A valine on one of the target's strands is the landmark of this site, offering a binder both a hydrophobic side chain to lean on and backbone groups to pair with. The target is the dihydrolipoamide acyltransferase component of the branched-chain alpha-keto acid dehydrogenase complex from Pseudonocardia, possibly just one domain of it, and the binder is a 124-residue nanobody. All structures here are generated by a model, and all effects on binding are predicted by scoring those interfaces, not measured.

Target sequence: MSTDIVMPQLGLTMETGILTGWLVQEGATVAQDDPVAEISTDKVEHELVAPADGVITILRPADDEAELPVGTVLARLN

Starting nanobody: QVQLQESGGGLVQPGGSLRLSCAASGRTFSTLAMGWFRQAPGKGREFVASIDGNGDSTDYTDSVKGRFTISRDNAKNTMYLQMNNLKPEDTATYYCARPNFPAPSRLESTYYHWGQGTQVTVSS

Predicted complex (target, then binder):
Amino acid sequence: MSTDIVMPQLGLTMETGILTGWLVQEGATVAQDDPVAEISTDKVEHELVAPADGVITILRPADDEAELPVGTVLARLN
Amino acid sequence: QVQLQESGGGLVQPGGSLRLSCAASGRTFSTLAMGWFRQAPGKGREFVASIDGNGDSTDYTDSVKGRFTISRDNAKNTMYLQMNNLKPEDTATYYCARPNFPAPSRLESTYYHWGQGTQVTVSS
């Protein structure tokens, strides 16, 4: 079963966020609720956790200068 | 795996009140946000309210502001929705859900764990 990890909407008017870092490597085995990524919105940093157990496929590189739309698929968990 | 179970739904007259509960089990509840969504017959599922992991920050869809209050008791691993001044348009199945971060969100696709739903019917 495949699960997409997406850029969330963290504010009422938020339309983009910044993926500032990955906390795991491509192909890592993760458990539900393990920290996997850091994002930034309105200069506030947030940590995303794995929504399930699985092996992560990273689909977007971290880039402090790239704004990604809400809903952008950042990684896939299988 | 976290499991979510709603309770507290029922039949109520317009102007009445209900309090919904969402019990979380299997994982810690206290570090991630929670939300309520609802789905009326023949409609898509829509955002109702969300609360951050500590209970300090909340968000509501416009149609429920001033009438609904979301809260949580992390010691009991339970989230609540107090629904006052209920209207027929509030009739729906109500679902609790949990995303993968601690801040409130309206975006359904970031909620990965869902309850089975509880029915709220507002009818005269």

Numbering runs sequentially along each chain and follows no antibody scheme. The valine is target V49, and at the start it meets binder L32 from CDR1 and N100 from CDR3. CDR3 also covers the target's loop at P8, Q9, L10 and L12 and reaches T3 and P51, while binder R27 and R98 engage target Q32 and D33. Substitutions always refer to the binder. Each variant is built on and compared with the reference, the best design up to that point.

L32→I in CDR1 with A103→V in CDR3 gives a large predicted loss. In the reference, L32 rests against target V49, and A103 only grazes L10 and H46. The variant cannot be placed reliably on the target. Both new side chains branch close to the backbone, which may crowd the fit or reshape a loop, but their effects cannot be separated.

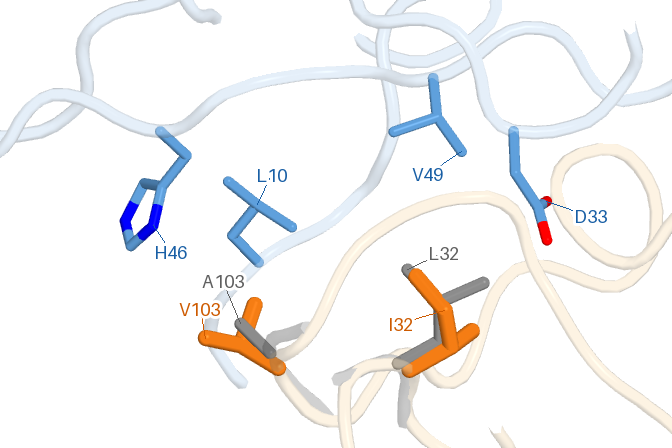
L32→I and A103→V near target L10, D33, H46 and V49, with old side chains gray, new ones orange and target residues blue. Here and below, any dashes link polar atoms that lie close in one sampled model; a bond that most other predictions lack is treated as absent in the text.

R106→V and T110→D, both in CDR3, make a better predicted binder and become part of the reference. Valine keeps the arginine's contact with target L12, a natural partner for a nonpolar side chain. D110 stays against P8, as threonine does, and adds a hydrogen bond to the backbone of Q9. A carboxylate is well suited to accepting such a bond, though either substitution could account for the gain.

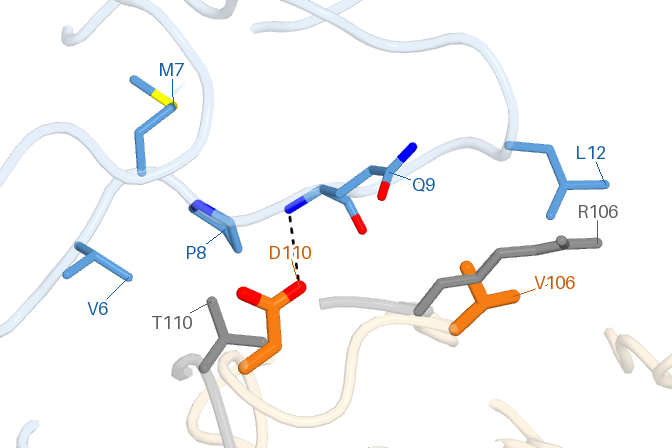
R106→V and T110→D beside target V6, M7, P8, Q9 and L12.

With R98→K and Y112→F in CDR3, the design is far inferior by the score. R98 forms a salt bridge with target D33, while Y112 lies against T3 and P51 and hydrogen-bonds to the backbone of D4. No dependable binding mode emerges for the variant. Lysine lacks arginine's broad, flat charged group and phenylalanine lacks the hydroxyl, so each conservative change could weaken a polar anchor.

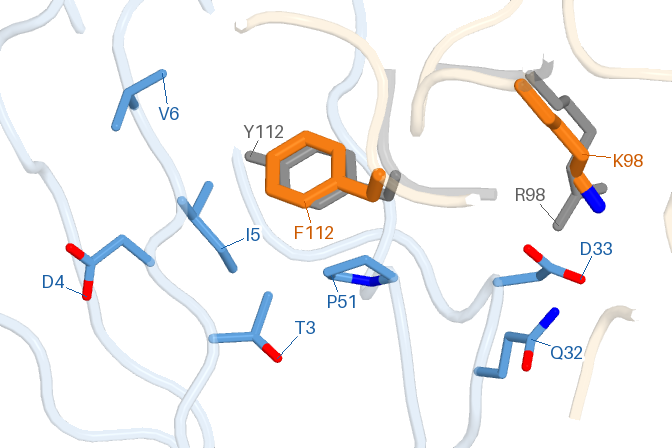
R98→K and Y112→F with target T3, D4, I5, V6, Q32, D33 and P51.

F29→N in CDR1 brings a predicted gain and is carried forward. The phenylalanine has no consistent contact with the target, whereas the asparagine sits against D33, and the backbone of binder R27 gains a hydrogen bond to target Q32. A small polar residue plausibly lets CDR1 settle closer to this acidic loop.

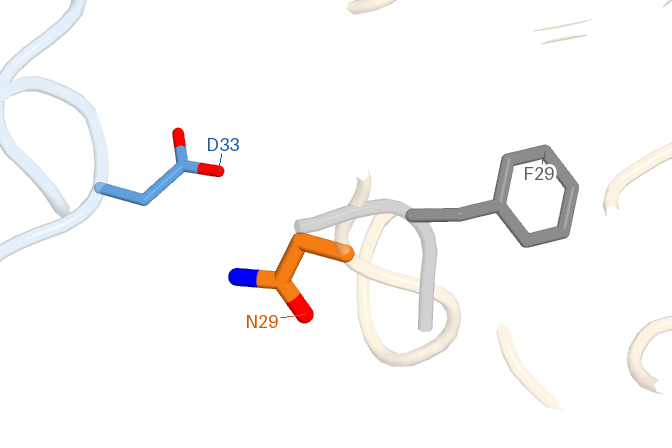
F29→N next to target D33.

The variant carrying L32→N in CDR1 and L107→N in CDR3 is a poorer predicted binder. Position 32 goes from firm contact with target V49 to merely brushing V49 and D33, and position 107 trades its packing against Q9 for a hydrogen bond. Elsewhere, binder N29 gains a backbone hydrogen bond to D33 and N100 reaches P51, but R27 stops leaning on Q32. The added polar contacts apparently do not repay the lost leucine surface.

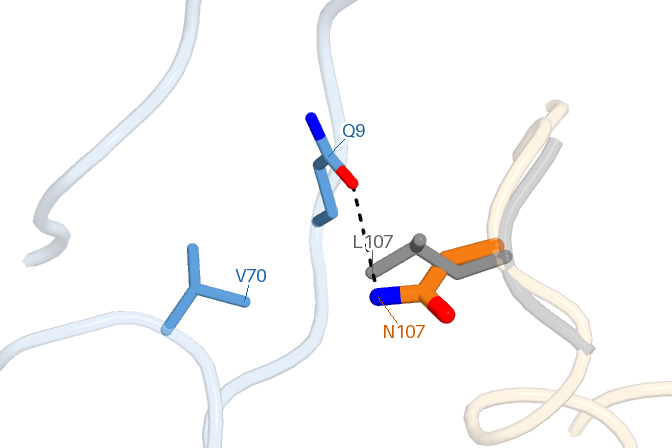
L107→N beside target Q9 and V70.

Combining R27→W in CDR1 with D110→N in CDR3 produces a large predicted loss. R27 lies along target Q32, hydrogen-bonds to it through its own backbone and forms a salt bridge with D53. Tryptophan keeps none of this and only skims D33. N110 still touches P8 but lacks the bond to the Q9 backbone. The interface thus weakens in separate places, and neither substitution can be blamed alone.

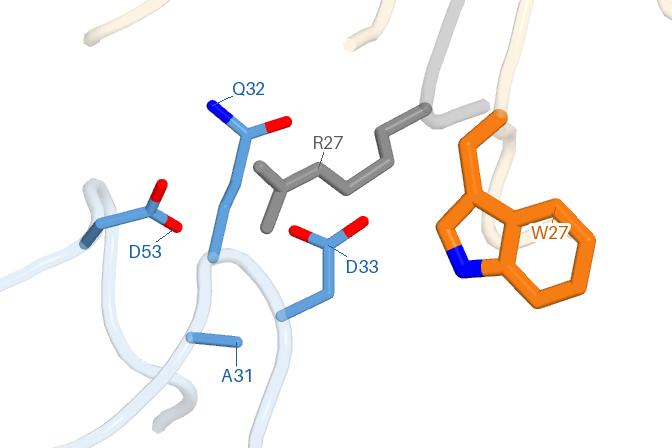
R27→W with target A31, Q32, D33 and D53.

F101→H with P102→F, in CDR3, is superior by the score and becomes the reference. Histidine fills the same place as phenylalanine among target P8, L10 and L48. P102 only just reaches E47, and F102 has no lasting target contact. Nearby, binder A103 now sits against L10 and S105 hydrogen-bonds to the Q9 backbone. The benefit may come from an adjustment of the loop rather than from either new side chain directly.

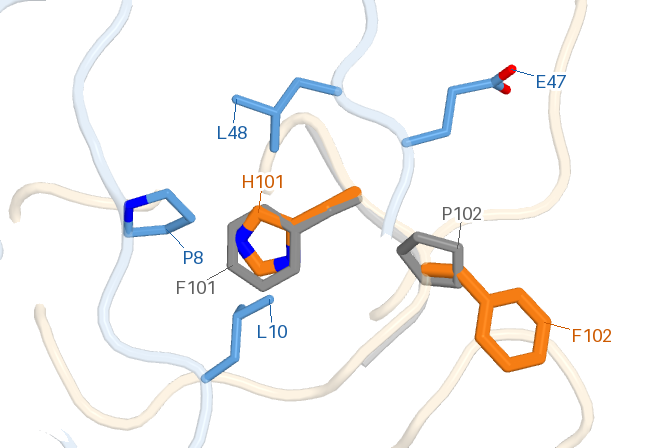
F101→H and P102→F near target P8, L10, E47 and L48.

L107→D by itself makes a much poorer predicted binder. The leucine's contact with target Q9 gives way to a complex that cannot be modelled with confidence. Aspartate offers little nonpolar surface, and its charge is probably costly to bury against an already acidic target.

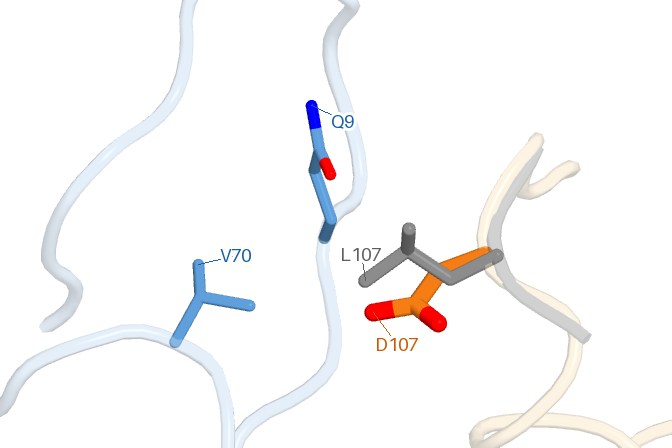
L107→D near target Q9 and V70, with the variant laid onto the earlier design's pose.

L107→H, at the same position, is a large predicted loss. Again the leucine's contact with target Q9 is given up and no reliable placement is found. Histidine need not be charged, so charge alone is unlikely to explain this position's sensitivity. Leucine's aliphatic shape may be what fits, either against Q9 or within CDR3 itself.

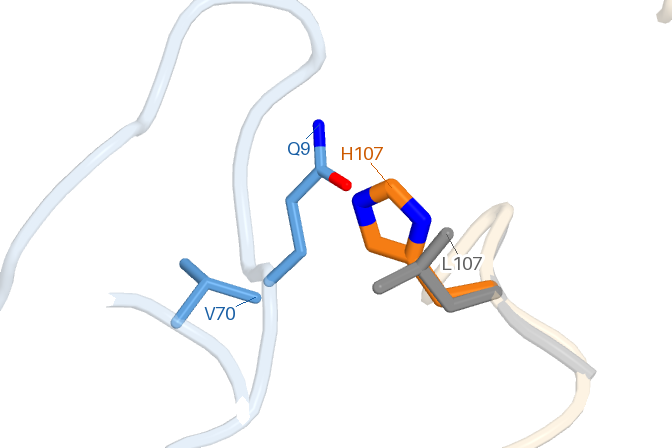
L107→H near target Q9 and V70, with the variant superimposed on the earlier design's pose.

S30→F in CDR1 and Y112→H in CDR3 leave the design far inferior by the score, with its position on the target uncertain. S30 has no steady target contact in the reference, but Y112 touches T3 and P51 and hydrogen-bonds to the backbone of D4 and V6. Histidine is probably too short to do the same, although the added bulk at position 30 could also be responsible.

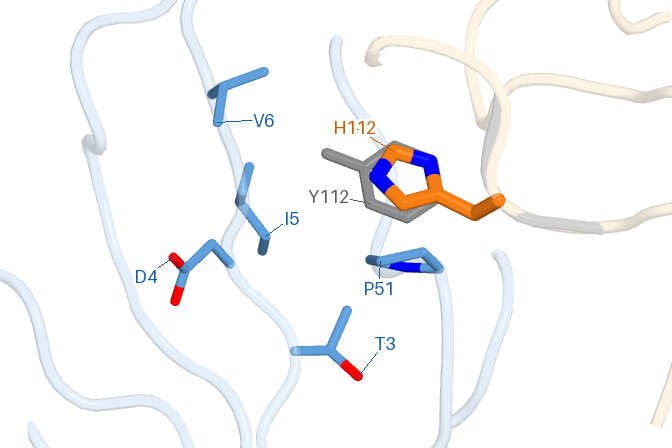
Y112→H with target T3, D4, I5, V6 and P51, the variant laid onto the earlier design's pose.

A variant with L107→Y and Y112→F shows a large predicted loss and no trustworthy binding mode. It puts a bulky ring where leucine meets target Q9 and removes the hydroxyl that can bond to the D4 and V6 backbone. Since other single substitutions at 107 are so damaging, the result does not isolate the value of that hydroxyl.

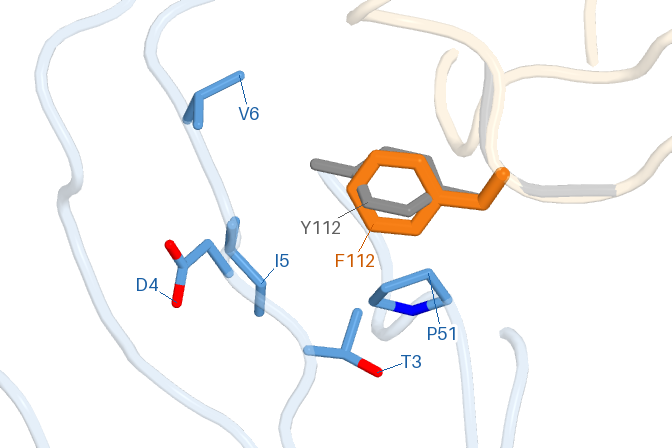
Y112→F with target T3, D4, I5, V6 and P51, the variant overlaid on the earlier design's pose.

L32→D alone yields a far poorer predicted binder, one that the model cannot seat convincingly. It replaces a hydrophobic partner for target V49 with a negative charge close to D33. Taken with the isoleucine and asparagine variants, this suggests that both nonpolar character and leucine's particular shape may matter, though only aspartate is tested on its own.

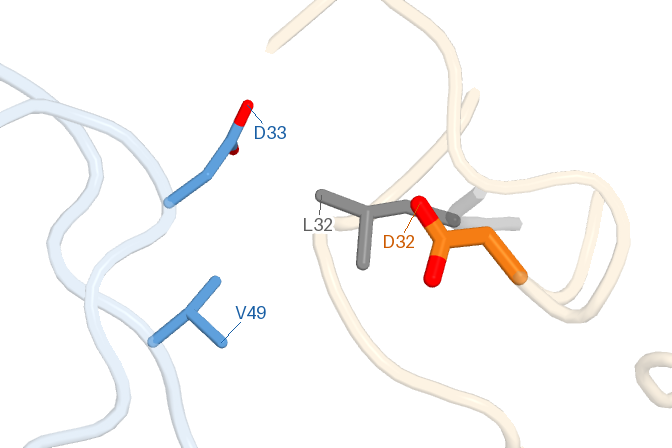
L32→D beside target D33 and V49.

N100→G together with A103→S, in CDR3, is far inferior by the score. Glycine keeps the backbone-to-backbone hydrogen bond with target V49 but loses asparagine's side-chain bond to that backbone and its packing against the valine. S103 retains the contact with L10 and adds a hydrogen bond to H46, while binder Y112 loses its bond to D4. Backbone pairing alone seems insufficient, and glycine may also loosen the loop.

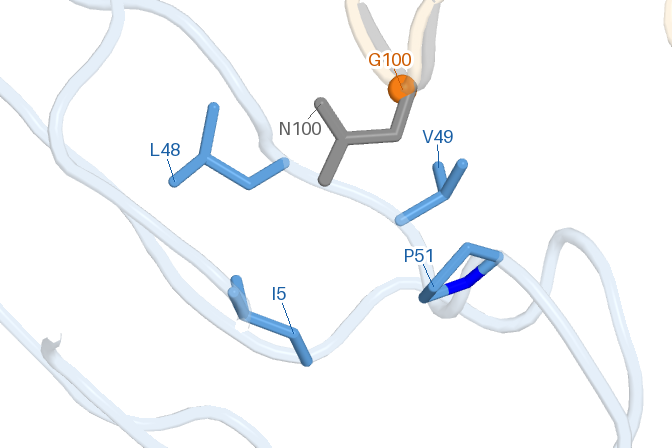
N100→G with target I5, L48, V49 and P51.

P99→T and V106→L in CDR3 deliver a predicted gain, and both enter the reference. Neither proline nor threonine at 99 contacts the target consistently. V106 touches target Q9 and L12, while leucine touches only L12. Binder R27 gains a salt bridge with D34, and A103 loses its contact with L10. These mixed changes do not clearly explain the gain, though the salt bridge or a better leucine-to-leucine fit may contribute.

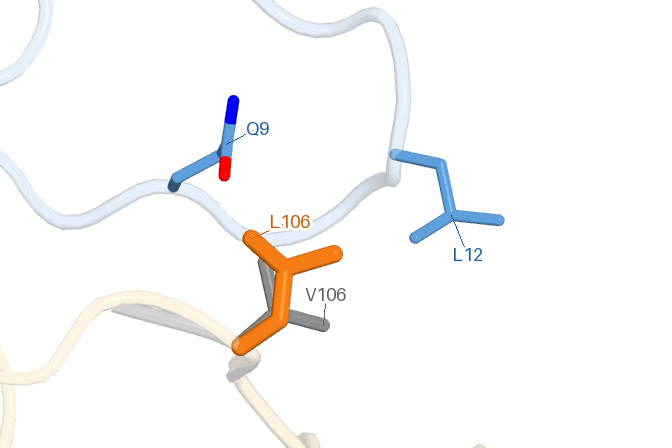
V106→L next to target Q9 and L12.

S109→R in CDR3 is about level by the score, so the reference keeps serine. The serine grazes target V6, and the arginine instead grazes V70 and G71. This position appears to lie at the rim, where a long charged side chain fits without finding a useful partner.

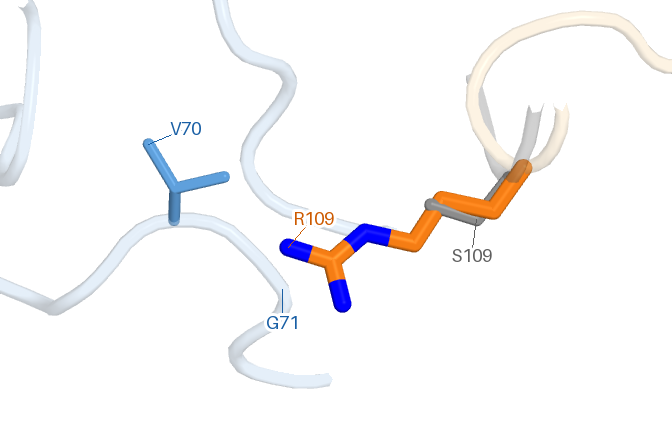
S109→R near target V70 and G71.

The CDR3 pair N100→D and H101→Y causes a large predicted loss, with no well-defined complex. Aspartate cannot donate the side-chain hydrogen bond that asparagine can offer the backbone of target V49. Tyrosine may also be too long for the space among P8, L10 and L48, which accepts both histidine and phenylalanine. Either change could be responsible.

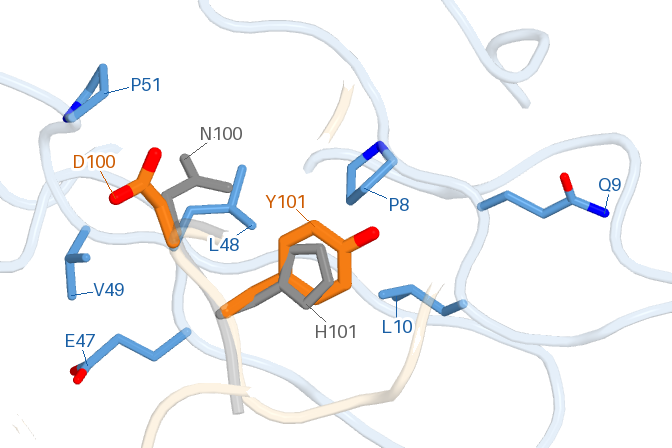
N100→D and H101→Y with target P8, Q9, L10, E47, L48, V49 and P51.

D110→F on its own is a poorer predicted binder. The ring spreads over target V6, P8, Q9 and V70, but the aspartate's hydrogen bond to the Q9 backbone disappears, and binder L107 loses its contact with Q9. Broader hydrophobic coverage seems to be worth less here than the polar bond and the neighbouring leucine's fit.

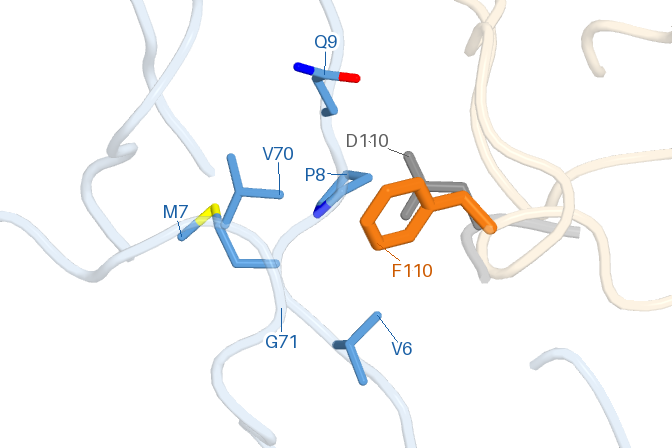
D110→F with target V6, M7, P8, Q9, V70 and G71.

Making N100→D and D110→N together is far inferior by the score. D100 still pairs with the backbone of target V49 and touches its side chain, but asparagine's additional hydrogen bond is gone. This time N110 keeps both the P8 contact and the bond to Q9. Binder R27 switches its salt bridge from D34 to D53, and binder V2 loses contact with Q32. The contacts point toward position 100, where a carboxylate would face a backbone carbonyl, without ruling out a cost at 110.

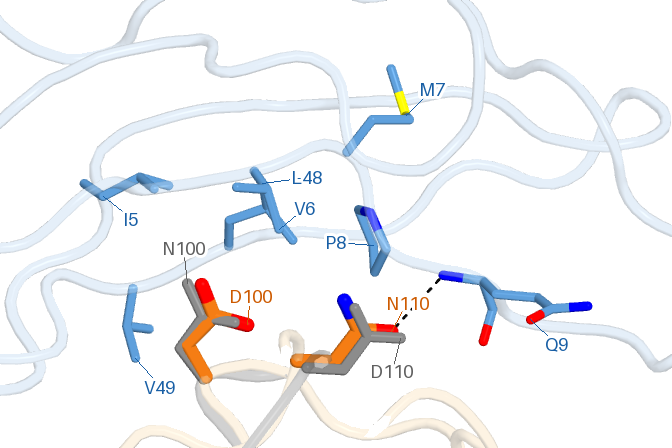
N100→D and D110→N with target I5, V6, M7, P8, Q9, L48 and V49.

The best design overall is the reference established by P99→T and V106→L. Relative to the start it carries F29→N, P99→T, F101→H, P102→F, R106→L and T110→D. It is a far better predicted binder, and its interface is modelled with confidence.

Final nanobody: QVQLQESGGGLVQPGGSLRLSCAASGRTNSTLAMGWFRQAPGKGREFVASIDGNGDSTDYTDSVKGRFTISRDNAKNTMYLQMNNLKPEDTATYYCARTNHFAPSLLESDYYHWGQGTQVTVSS

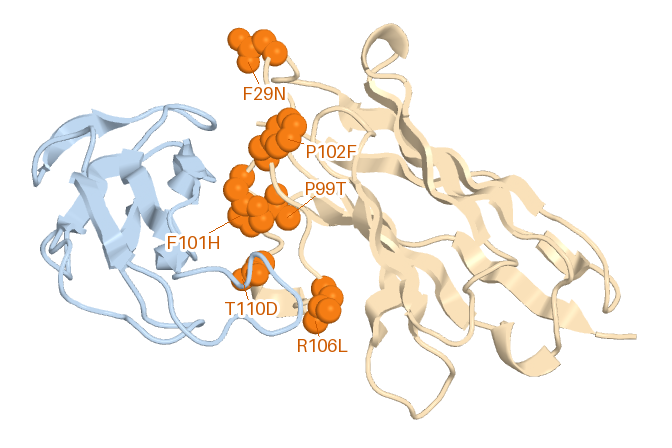
The whole final complex, with the target pale blue, the binder pale orange and side chains that differ from the start as orange spheres.

The predictions favor a binder that meets target V49 with a leucine at 32 and an asparagine at 100, the latter bonding through both backbone and side chain. Along the target's P8 to L12 loop, they favor a compact ring at 101 against P8, L10 and L48, a nonpolar residue at 106 against L12, leucine at 107 against Q9, and aspartate at 110 for the Q9 backbone. Tyrosine at 112 links T3 and P51 with the backbone of D4 and V6. At the acidic loop, arginines at 27 and 98 pair with target D34 and D33, and a small polar residue at 29 is preferred to phenylalanine. Support for keeping R27, R98, N100 and Y112 comes from contacts and paired substitutions only.

The clearest changes to avoid, each a predicted loss on its own, are aspartate at 32, aspartate or histidine at 107, and phenylalanine at 110. Removing the side-chain hydrogen-bond donor at 100 or replacing Y112 also looks risky, whereas position 109 tolerates arginine. On the whole, the predictions favor preserving the leucine contacts and the bonds to the target's backbone over simply adding bulk or polar groups.